Designing an antibody Fv against an acyl carrier protein

The target, an alphaproteobacterial acyl carrier protein: MAIADVNDILFKLSGIAAEHFGVAGLQLRESTTAADVPGWDSIAHIQLMLRVEEEFGIRFKTVEIGGVQNVGELARRVMDHLRQ

The starting Fv: VH: DVQLQESGPSLVKPSQTLSLTCSVTGDLYIYYLMSWIRKFPGNRLEYMGYVLYDDDTNYNPSLKSRISITRDTSKNQYYLDLNSVTTEDTATYYCANLIRPYWGQGTLVTVSA VL: DIVLTQSPATLSVTPGNSVSLSCRASQSVRNNLHWYQQKSHESPRLLIKAATRLESGIPSRFSGSGSGTDFTLSINSVETEDFGMYFCQQNRGNLFTFGGGTKLEIK

Predicted structure:
Amino acid sequence: MAIADVNDILFKLSGIAAEHFGVAGLQLRESTTAADVPGWDSIAHIQLMLRVEEEFGIRFKTVEIGGVQNVGELARRVMDHLRQ
Amino acid sequence: DVQLQESGPSLVKPSQTLSLTCSVTGDLYIYYLMSWIRKFPGNRLEYMGYVLYDDDTNYNPSLKSRISITRDTSKNQYYLDLNSVTTEDTATYYCANLIRPYWGQGTLVTVSA
Amino acid sequence: DIVLTQSPATLSVTPGNSVSLSCRASQSVRNNLHWYQQKSHESPRLLIKAATRLESGIPSRFSGSGSGTDFTLSINSVETEDFGMYFCQQNRGNLFTFGGGTKLEIK
């Protein structure tokens, strides 16, 4: 099985986030933080992370949900789960 | 597997505090948000509130003066306290994660003199 | 609060026929609208998430449509196991809310 690269994950995350936050054309970068995206509060973050779980077929641990500093970290967490 | 199980008294007298516990067994990643919901006689559901992984809470305004939702992650438990109950608080109480979603089995609490 | 209004309150149907249940939100919830089934003495069961996405393990006779404020749950060729309560639920706002429910009963 091919392992997804970070750019594929960022592309998918951007689509998920654009729909989730209602921001058309949103493109996430590794440096993007919750503060950079309107509406990314704690409840929206939990909902986003669970959408990511579903889209990628993965399950995050609690510390991974509350501890994400930026989208680069999120993308790396997704990659780690896909390799398992 | 993940299980949510409500526990507490099935009968509470008016003016007392209703206290329920939600115990979580299974995978660690379920407890980042926990909600309490109740179903009244006549099948109406009411969302009561939630507690998040960072202890932030949000409560139904109709209950805000009487409700407290807390957690103890070392025990993997979530708590509901509803003060000053009346017979109108008779309902089946559920803990649930409405995002993931998992539901407990529910526990019927009757408020009666 | 985002109020969800479900209609009809009761829907009587002969098994084999198709039905549609309505949920209207007081303000836009985009696609953050979910459908649950609850049978007597059971916990609610998720059927449709994000307005249109069928939950794993749910029969394909269930489908959801709509976005924003108007949502529909459709059941194609109702089976006897489908009778019970149906609720819409939104998680767009800070406080989640449920609709008042539709009772699906045998005609």

The site centres on the target's helical Ile43, Ile46, Gln47 and Leu50, bordered by acidic Glu53 and Glu54 and the stretch from Arg59 to Thr62. Binder residues carry HC (heavy chain) or LC (light chain), numbered sequentially along each chain; unprefixed residues are the target's. All structures and outcomes here are computed, not measured. Each round alters the incumbent, the best design so far.

Problem 1. I only have budget for predicted improvements. Does HC Y50N with LC N94M qualify?

Solution. It doesn't; predicted binding is flat. HC Tyr50 rests against Ile43, which asparagine only grazes, while methionine at LC 94 firms up a faint contact with Asp41 and Ile43. Loss and gain may cancel. The starting design remains the incumbent.

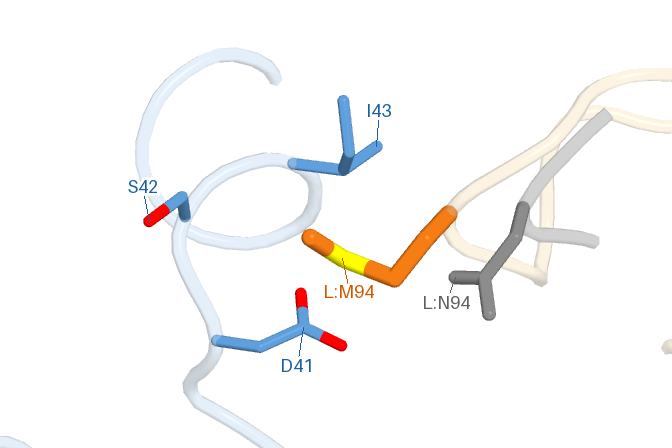
LC N94M beside Asp41, Ser42 and Ile43, with the old side chain gray, the new orange and target residues blue. Dashes in these pictures mark polar contacts in a single prediction; only those that persist from model to model count as bonds in the text.

Problem 2. Might you tell me whether LC N91D/N94R makes a weaker binder in the model?

Solution. Not weaker; predicted stronger, in fact, and both swaps are kept. LC 91 retains its backbone hydrogen bond to Gln47, LC Arg94 forms a salt bridge with Asp41, and HC Tyr32 gains contact with Thr62. The charge pairing plausibly helps, though neither swap is tested alone.

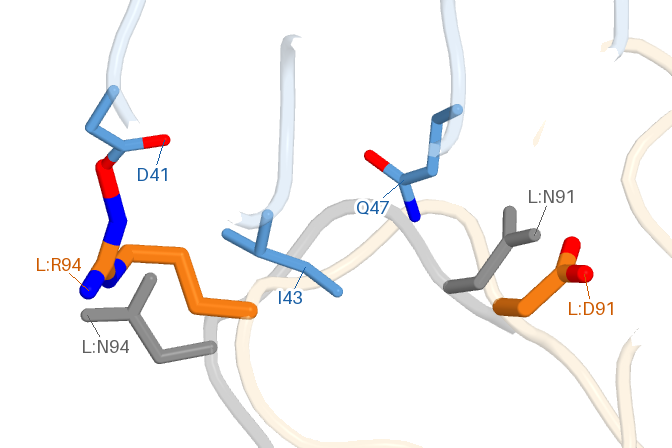
LC N91D/N94R with Asp41, Ile43 and Gln47.

Problem 3. Does HC Y53D/I99F strengthen predicted binding?

Solution. Yes, it strengthens predicted binding, giving a new incumbent. HC Ile99 meets only Leu50, whereas phenylalanine spans Ile46, Gln47 and Leu50. HC Asp53 gives up tyrosine's contacts with Ser42, Ile46 and Gly66. The pose shifts, and LC Lys49 pairs with Glu54. Broader coverage of this largely hydrophobic patch may outweigh the losses.

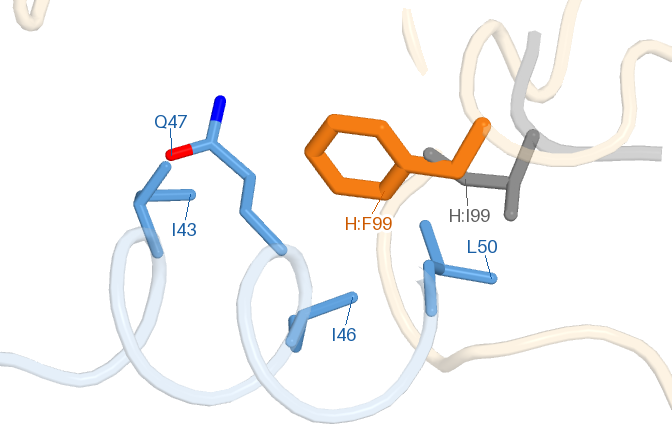
HC I99F with Ile43, Ile46, Gln47 and Leu50.

Problem 4. State whether HC F99V with LC N31F is favourable or unfavourable for modelled binding.

Solution. Unfavourable in the model, so the incumbent stays. HC Val99 keeps Leu50 but cannot reach Ile46 or Gln47. LC Asn31 only brushes Glu19 and Arg51, and phenylalanine there finds no lasting partner. The smaller side chain at HC 99 is the likelier cause.

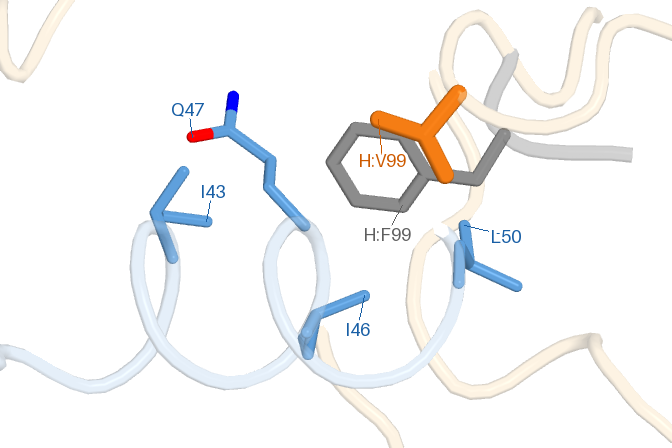
HC F99V with Ile43, Ile46, Gln47 and Leu50.

Problem 5. Going by the predictions, should I prioritize HC Y31H/F99E?

Solution. No, deprioritize it; predicted binding falls. HC Tyr31 lies against Ile46, Leu50 and Ile65 and hydrogen-bonds to Glu53, while histidine merely skims Thr62. HC Glu99 retains only Leu50, putting a charge beside nonpolar surface. Both swaps uncover the same patch, so either could be responsible.

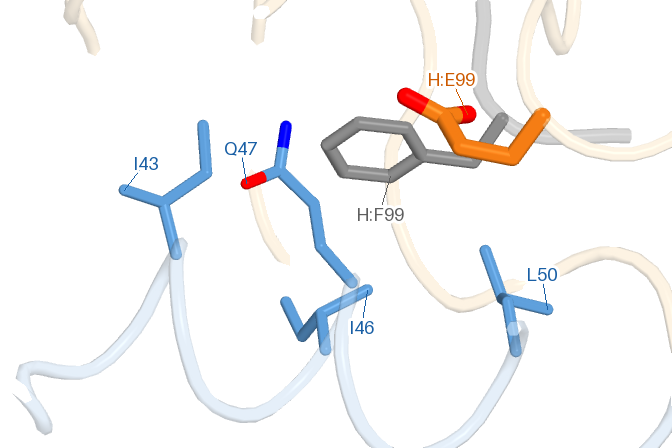
HC F99E with Ile43, Ile46, Gln47 and Leu50.

Problem 6. My budget covers only predicted gains. Does HC Y50W/R100D with LC R94Y/F96K qualify?

Solution. It doesn't; predicted binding drops sharply. The variant cannot be placed reliably, so its contacts are unknown. In the incumbent, HC Tyr50 and LC Phe96 cover Ile43, HC Arg100 pairs with Glu53, and LC Arg94 now only grazes Asp41. Acid near Glu53 and lysine near Ile43 are both plausible liabilities.

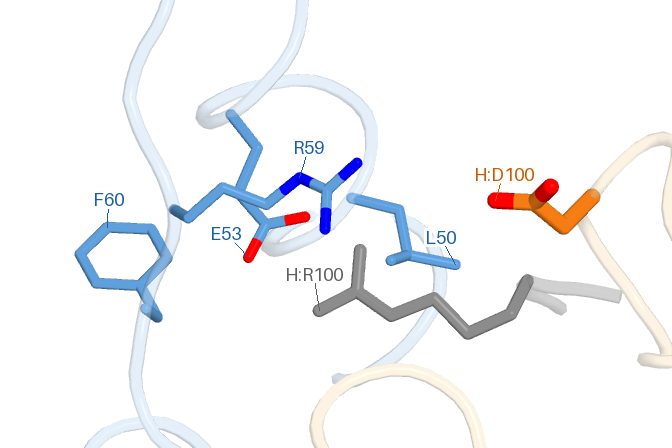
HC R100D with Leu50, Glu53, Arg59 and Phe60.

Problem 7. I was wondering whether LC D91L/F96I makes a weaker binder in the model.

Solution. Yes, a weaker predicted binder, and it is set aside. LC Leu91 loses the backbone hydrogen bond to Gln47, and LC Ile96 lacks phenylalanine's contact with Ile43. New heavy-chain contacts, including HC Phe99 with Ile43, apparently fail to compensate.

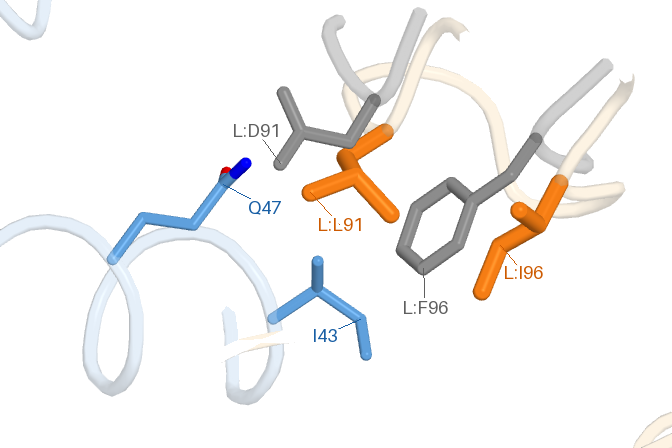
LC D91L/F96I with Ile43 and Gln47.

Problem 8. Does HC I30L/Y31N with LC R30W/R53E strengthen predicted binding?

Solution. No, predicted binding gets much weaker. HC Leu30 preserves a backbone bond to Thr62, but HC Asn31 loses tyrosine's contacts. LC Trp30 leans on Glu19, replacing arginine's hydrogen bonds to the Glu19 and His20 backbone. LC Glu53 turns a salt bridge with Glu54 into a like-charge encounter, a probable penalty. The pose shifts, and LC Lys49 also loses Glu54.

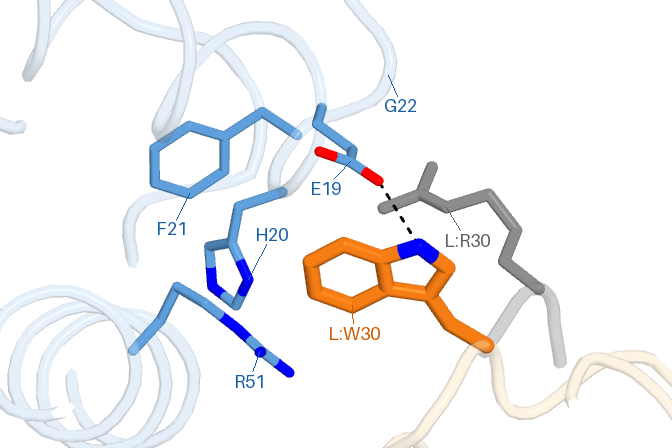
LC R30W with Glu19, His20, Gly22 and Arg51.

Problem 9. State whether HC Y31A/F99Y with LC N31K/D91T is favourable or unfavourable for modelled binding.

Solution. Strongly unfavourable in the model. No trustworthy arrangement emerges, so contacts cannot explain the result. The swaps alter both HC Tyr31 and HC Phe99, which cover Ile46 and Leu50, as well as LC Asp91 at Gln47, and blame cannot be assigned.

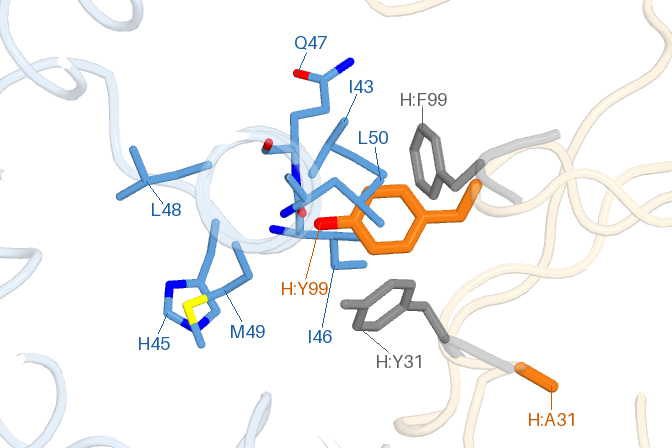
HC Y31A/F99Y, laid onto the earlier design's pose, with Ile43, Ile46, Gln47 and Leu50.

Problem 10. Going by the predictions, should I prioritize HC Y29D/I30V/Y31G/D56E?

Solution. Yes, prioritize it; predicted binding rises, and all four swaps carry forward. HC Tyr29 lies along Arg59, Phe60 and Lys61; aspartate instead hydrogen-bonds to Thr62's side chain and backbone. HC 30 loses its backbone bond to Thr62 as HC Gly31 gains one. The longer HC Glu56 bonds to Ser42, which aspartate does not reach. HC Leu33 also meets Ile46, and HC Arg100 bonds to Phe60's backbone. HC Tyr31 is therefore dispensable here, perhaps because new polar contacts compensate.

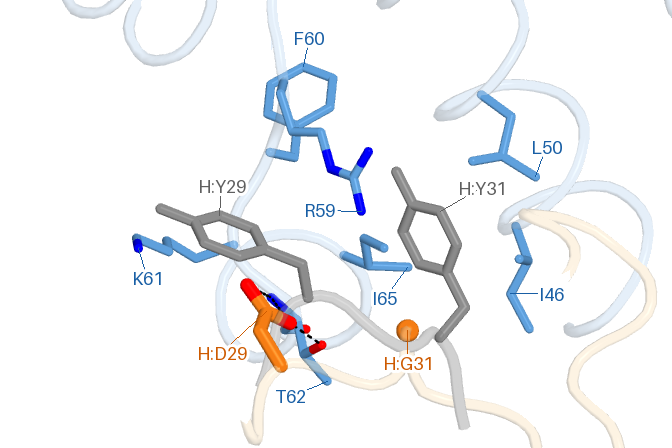
HC Y29D/Y31G with Ile46, Leu50, Arg59, Lys61 and Thr62.

Problem 11. I can only afford predicted improvements. Does HC L52W/R100W qualify?

Solution. It doesn't; predicted binding goes far down, and the complex is too uncertain to read. Tryptophan cannot reproduce HC Arg100's salt bridge with Glu53. It may also crowd HC 52, where leucine lightly touches Ser42, Ile43 and Ile46.

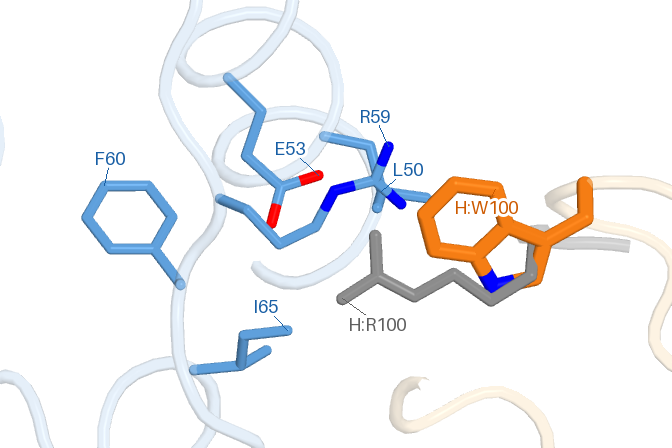
HC R100W with Leu50, Glu53, Arg59 and Phe60.

Problem 12. Could you tell me whether HC R100W with LC R30S makes a weaker binder in the model?

Solution. Yes, a far weaker predicted binder. HC Trp100 stays against Arg59 but loses the Glu53 bridge and the Phe60 backbone bond. LC Ser30 trades a bond to Glu19's backbone for bonds to Glu19 and Arg51. The pose shifts, parting HC Leu33 from Ile46 and HC Phe99 from Gln47. Two setbacks sharing HC R100W suggest that the arginine matters.

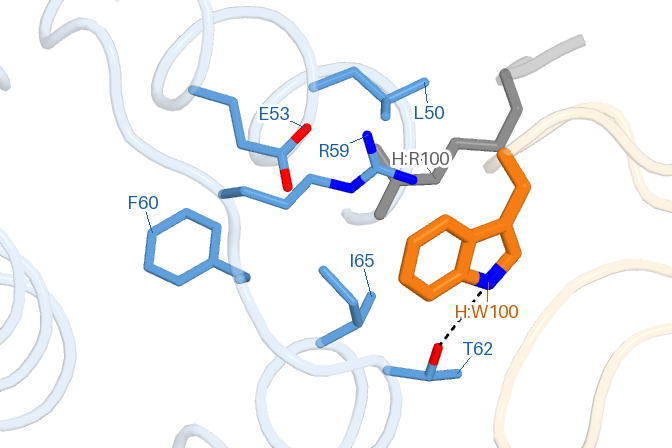
HC R100W with Glu53, Arg59, Phe60 and Thr62.

Problem 13. Does HC D29L/E56Q with LC R30N/F96V strengthen predicted binding?

Solution. No, predicted binding weakens greatly. HC Leu29 touches Thr62 but has no polar side chain to bond with it. HC Gln56 loses Ser42, LC Asn30 loses Glu19, and LC Val96 loses Ile43. The losses probably add up.

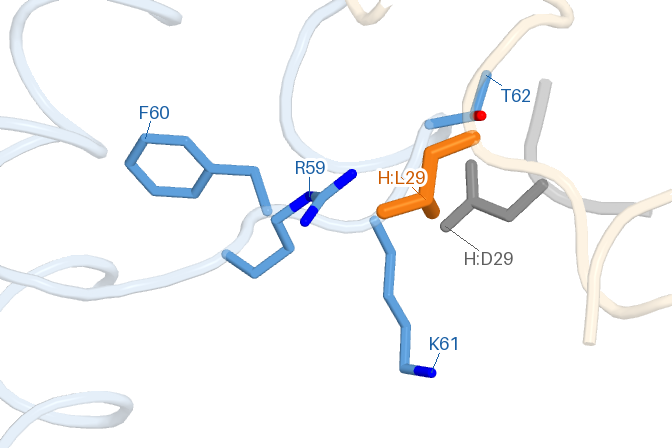
HC D29L with Arg59, Phe60, Lys61 and Thr62.

Problem 14. State whether HC G31R with LC K49R/D91G/R92H is favourable or unfavourable for modelled binding.

Solution. Strongly unfavourable in the model. HC Arg31 loses glycine's backbone bond to Thr62, and LC Arg49, though still positive, loses the Glu54 bridge. LC Gly91 keeps the backbone bond to Gln47 but lacks aspartate's side-chain bond. LC 92 merely moves a faint contact from His20 to Gln47. Matching charge alone seems insufficient without the right geometry.

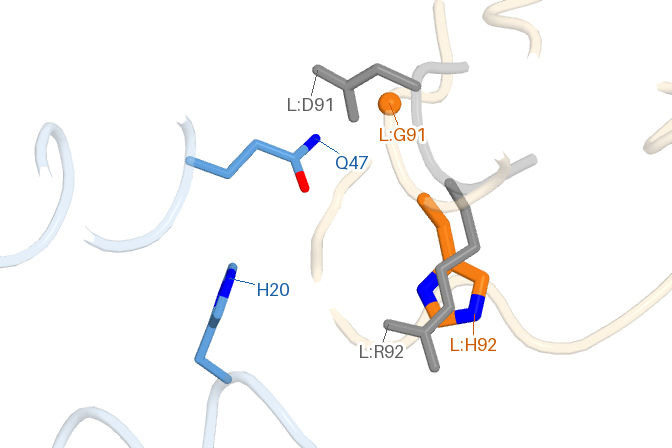
LC D91G/R92H with His20 and Gln47.

Problem 15. Going by the predictions, should I prioritize HC E56T/R100E?

Solution. No, deprioritize it; predicted binding falls steeply. HC Thr56 loses Ser42. HC Glu100 removes a like-charge pairing with Arg59 and bonds to Arg59 and Thr62, but forfeits the Glu53 bridge. The pose shifts, separating HC Phe99 from Gln47 and LC Lys49 from Glu54. Pairing with Glu53 seems worth more than relieving repulsion from Arg59.

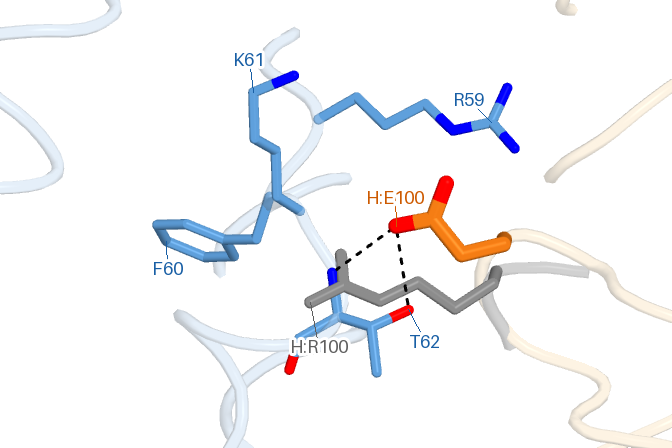
HC R100E, with the old binder laid onto the new pose, beside Arg59, Phe60, Lys61 and Thr62.

Problem 16. I only have budget for predicted improvements. Does HC L28T with LC R53K qualify?

Solution. It qualifies; predicted binding goes up, and both swaps are kept. HC Leu28 has no stable partner, whereas threonine makes a backbone-to-backbone hydrogen bond with Thr62. LC Lys53 keeps the Glu54 bridge and nestles against that residue, without arginine's closeness to the positive Arg51. Either change could explain the gain.

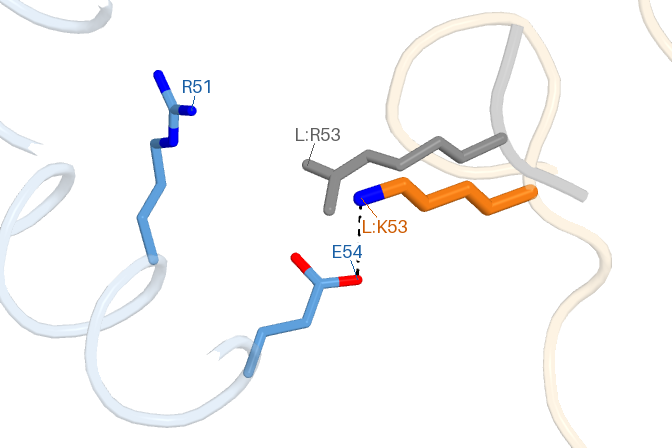
LC R53K with Arg51 and Glu54.

This design is the overall best, with a confidently modelled interface and far better predicted binding than the start. It carries HC L28T/Y29D/I30V/Y31G/Y53D/D56E/I99F and LC R53K/N91D/N94R.

Its sequence: VH: DVQLQESGPSLVKPSQTLSLTCSVTGDTDVGYLMSWIRKFPGNRLEYMGYVLDDDETNYNPSLKSRISITRDTSKNQYYLDLNSVTTEDTATYYCANLFRPYWGQGTLVTVSA VL: DIVLTQSPATLSVTPGNSVSLSCRASQSVRNNLHWYQQKSHESPRLLIKAATKLESGIPSRFSGSGSGTDFTLSINSVETEDFGMYFCQQDRGRLFTFGGGTKLEIK

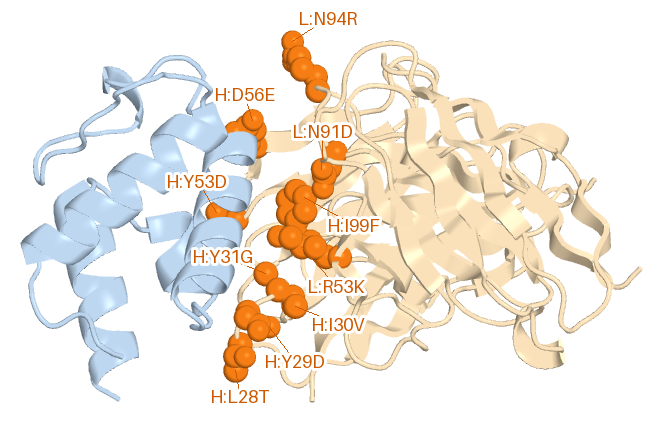
The final complex, with the target pale blue, the binder pale orange and side chains that differ from the start as orange spheres.

The predictions favour a hydrophobic centre with a polar rim, although swaps always came in groups, so individual preferences are inferences. HC Phe99 covers Ile46, Gln47 and Leu50, with HC Tyr32 and HC Leu33 also on Ile46, while the rings of HC Tyr50 and LC Phe96 cover Ile43.

At the rim, the predictions favour arginine at HC 100 for Glu53, lysine at LC 53 for Glu54, aspartate at LC 91 beside Gln47 and glutamate at HC 56 for Ser42. Thr62 takes backbone hydrogen bonds from HC Thr28, HC Val30 and HC Gly31, and in the final model HC Asp29 forms a salt bridge with Arg59.

They argue against smaller or charged side chains at HC 99 and LC 96, replacing HC Arg100, and placing an acid opposite Glu53 or Glu54.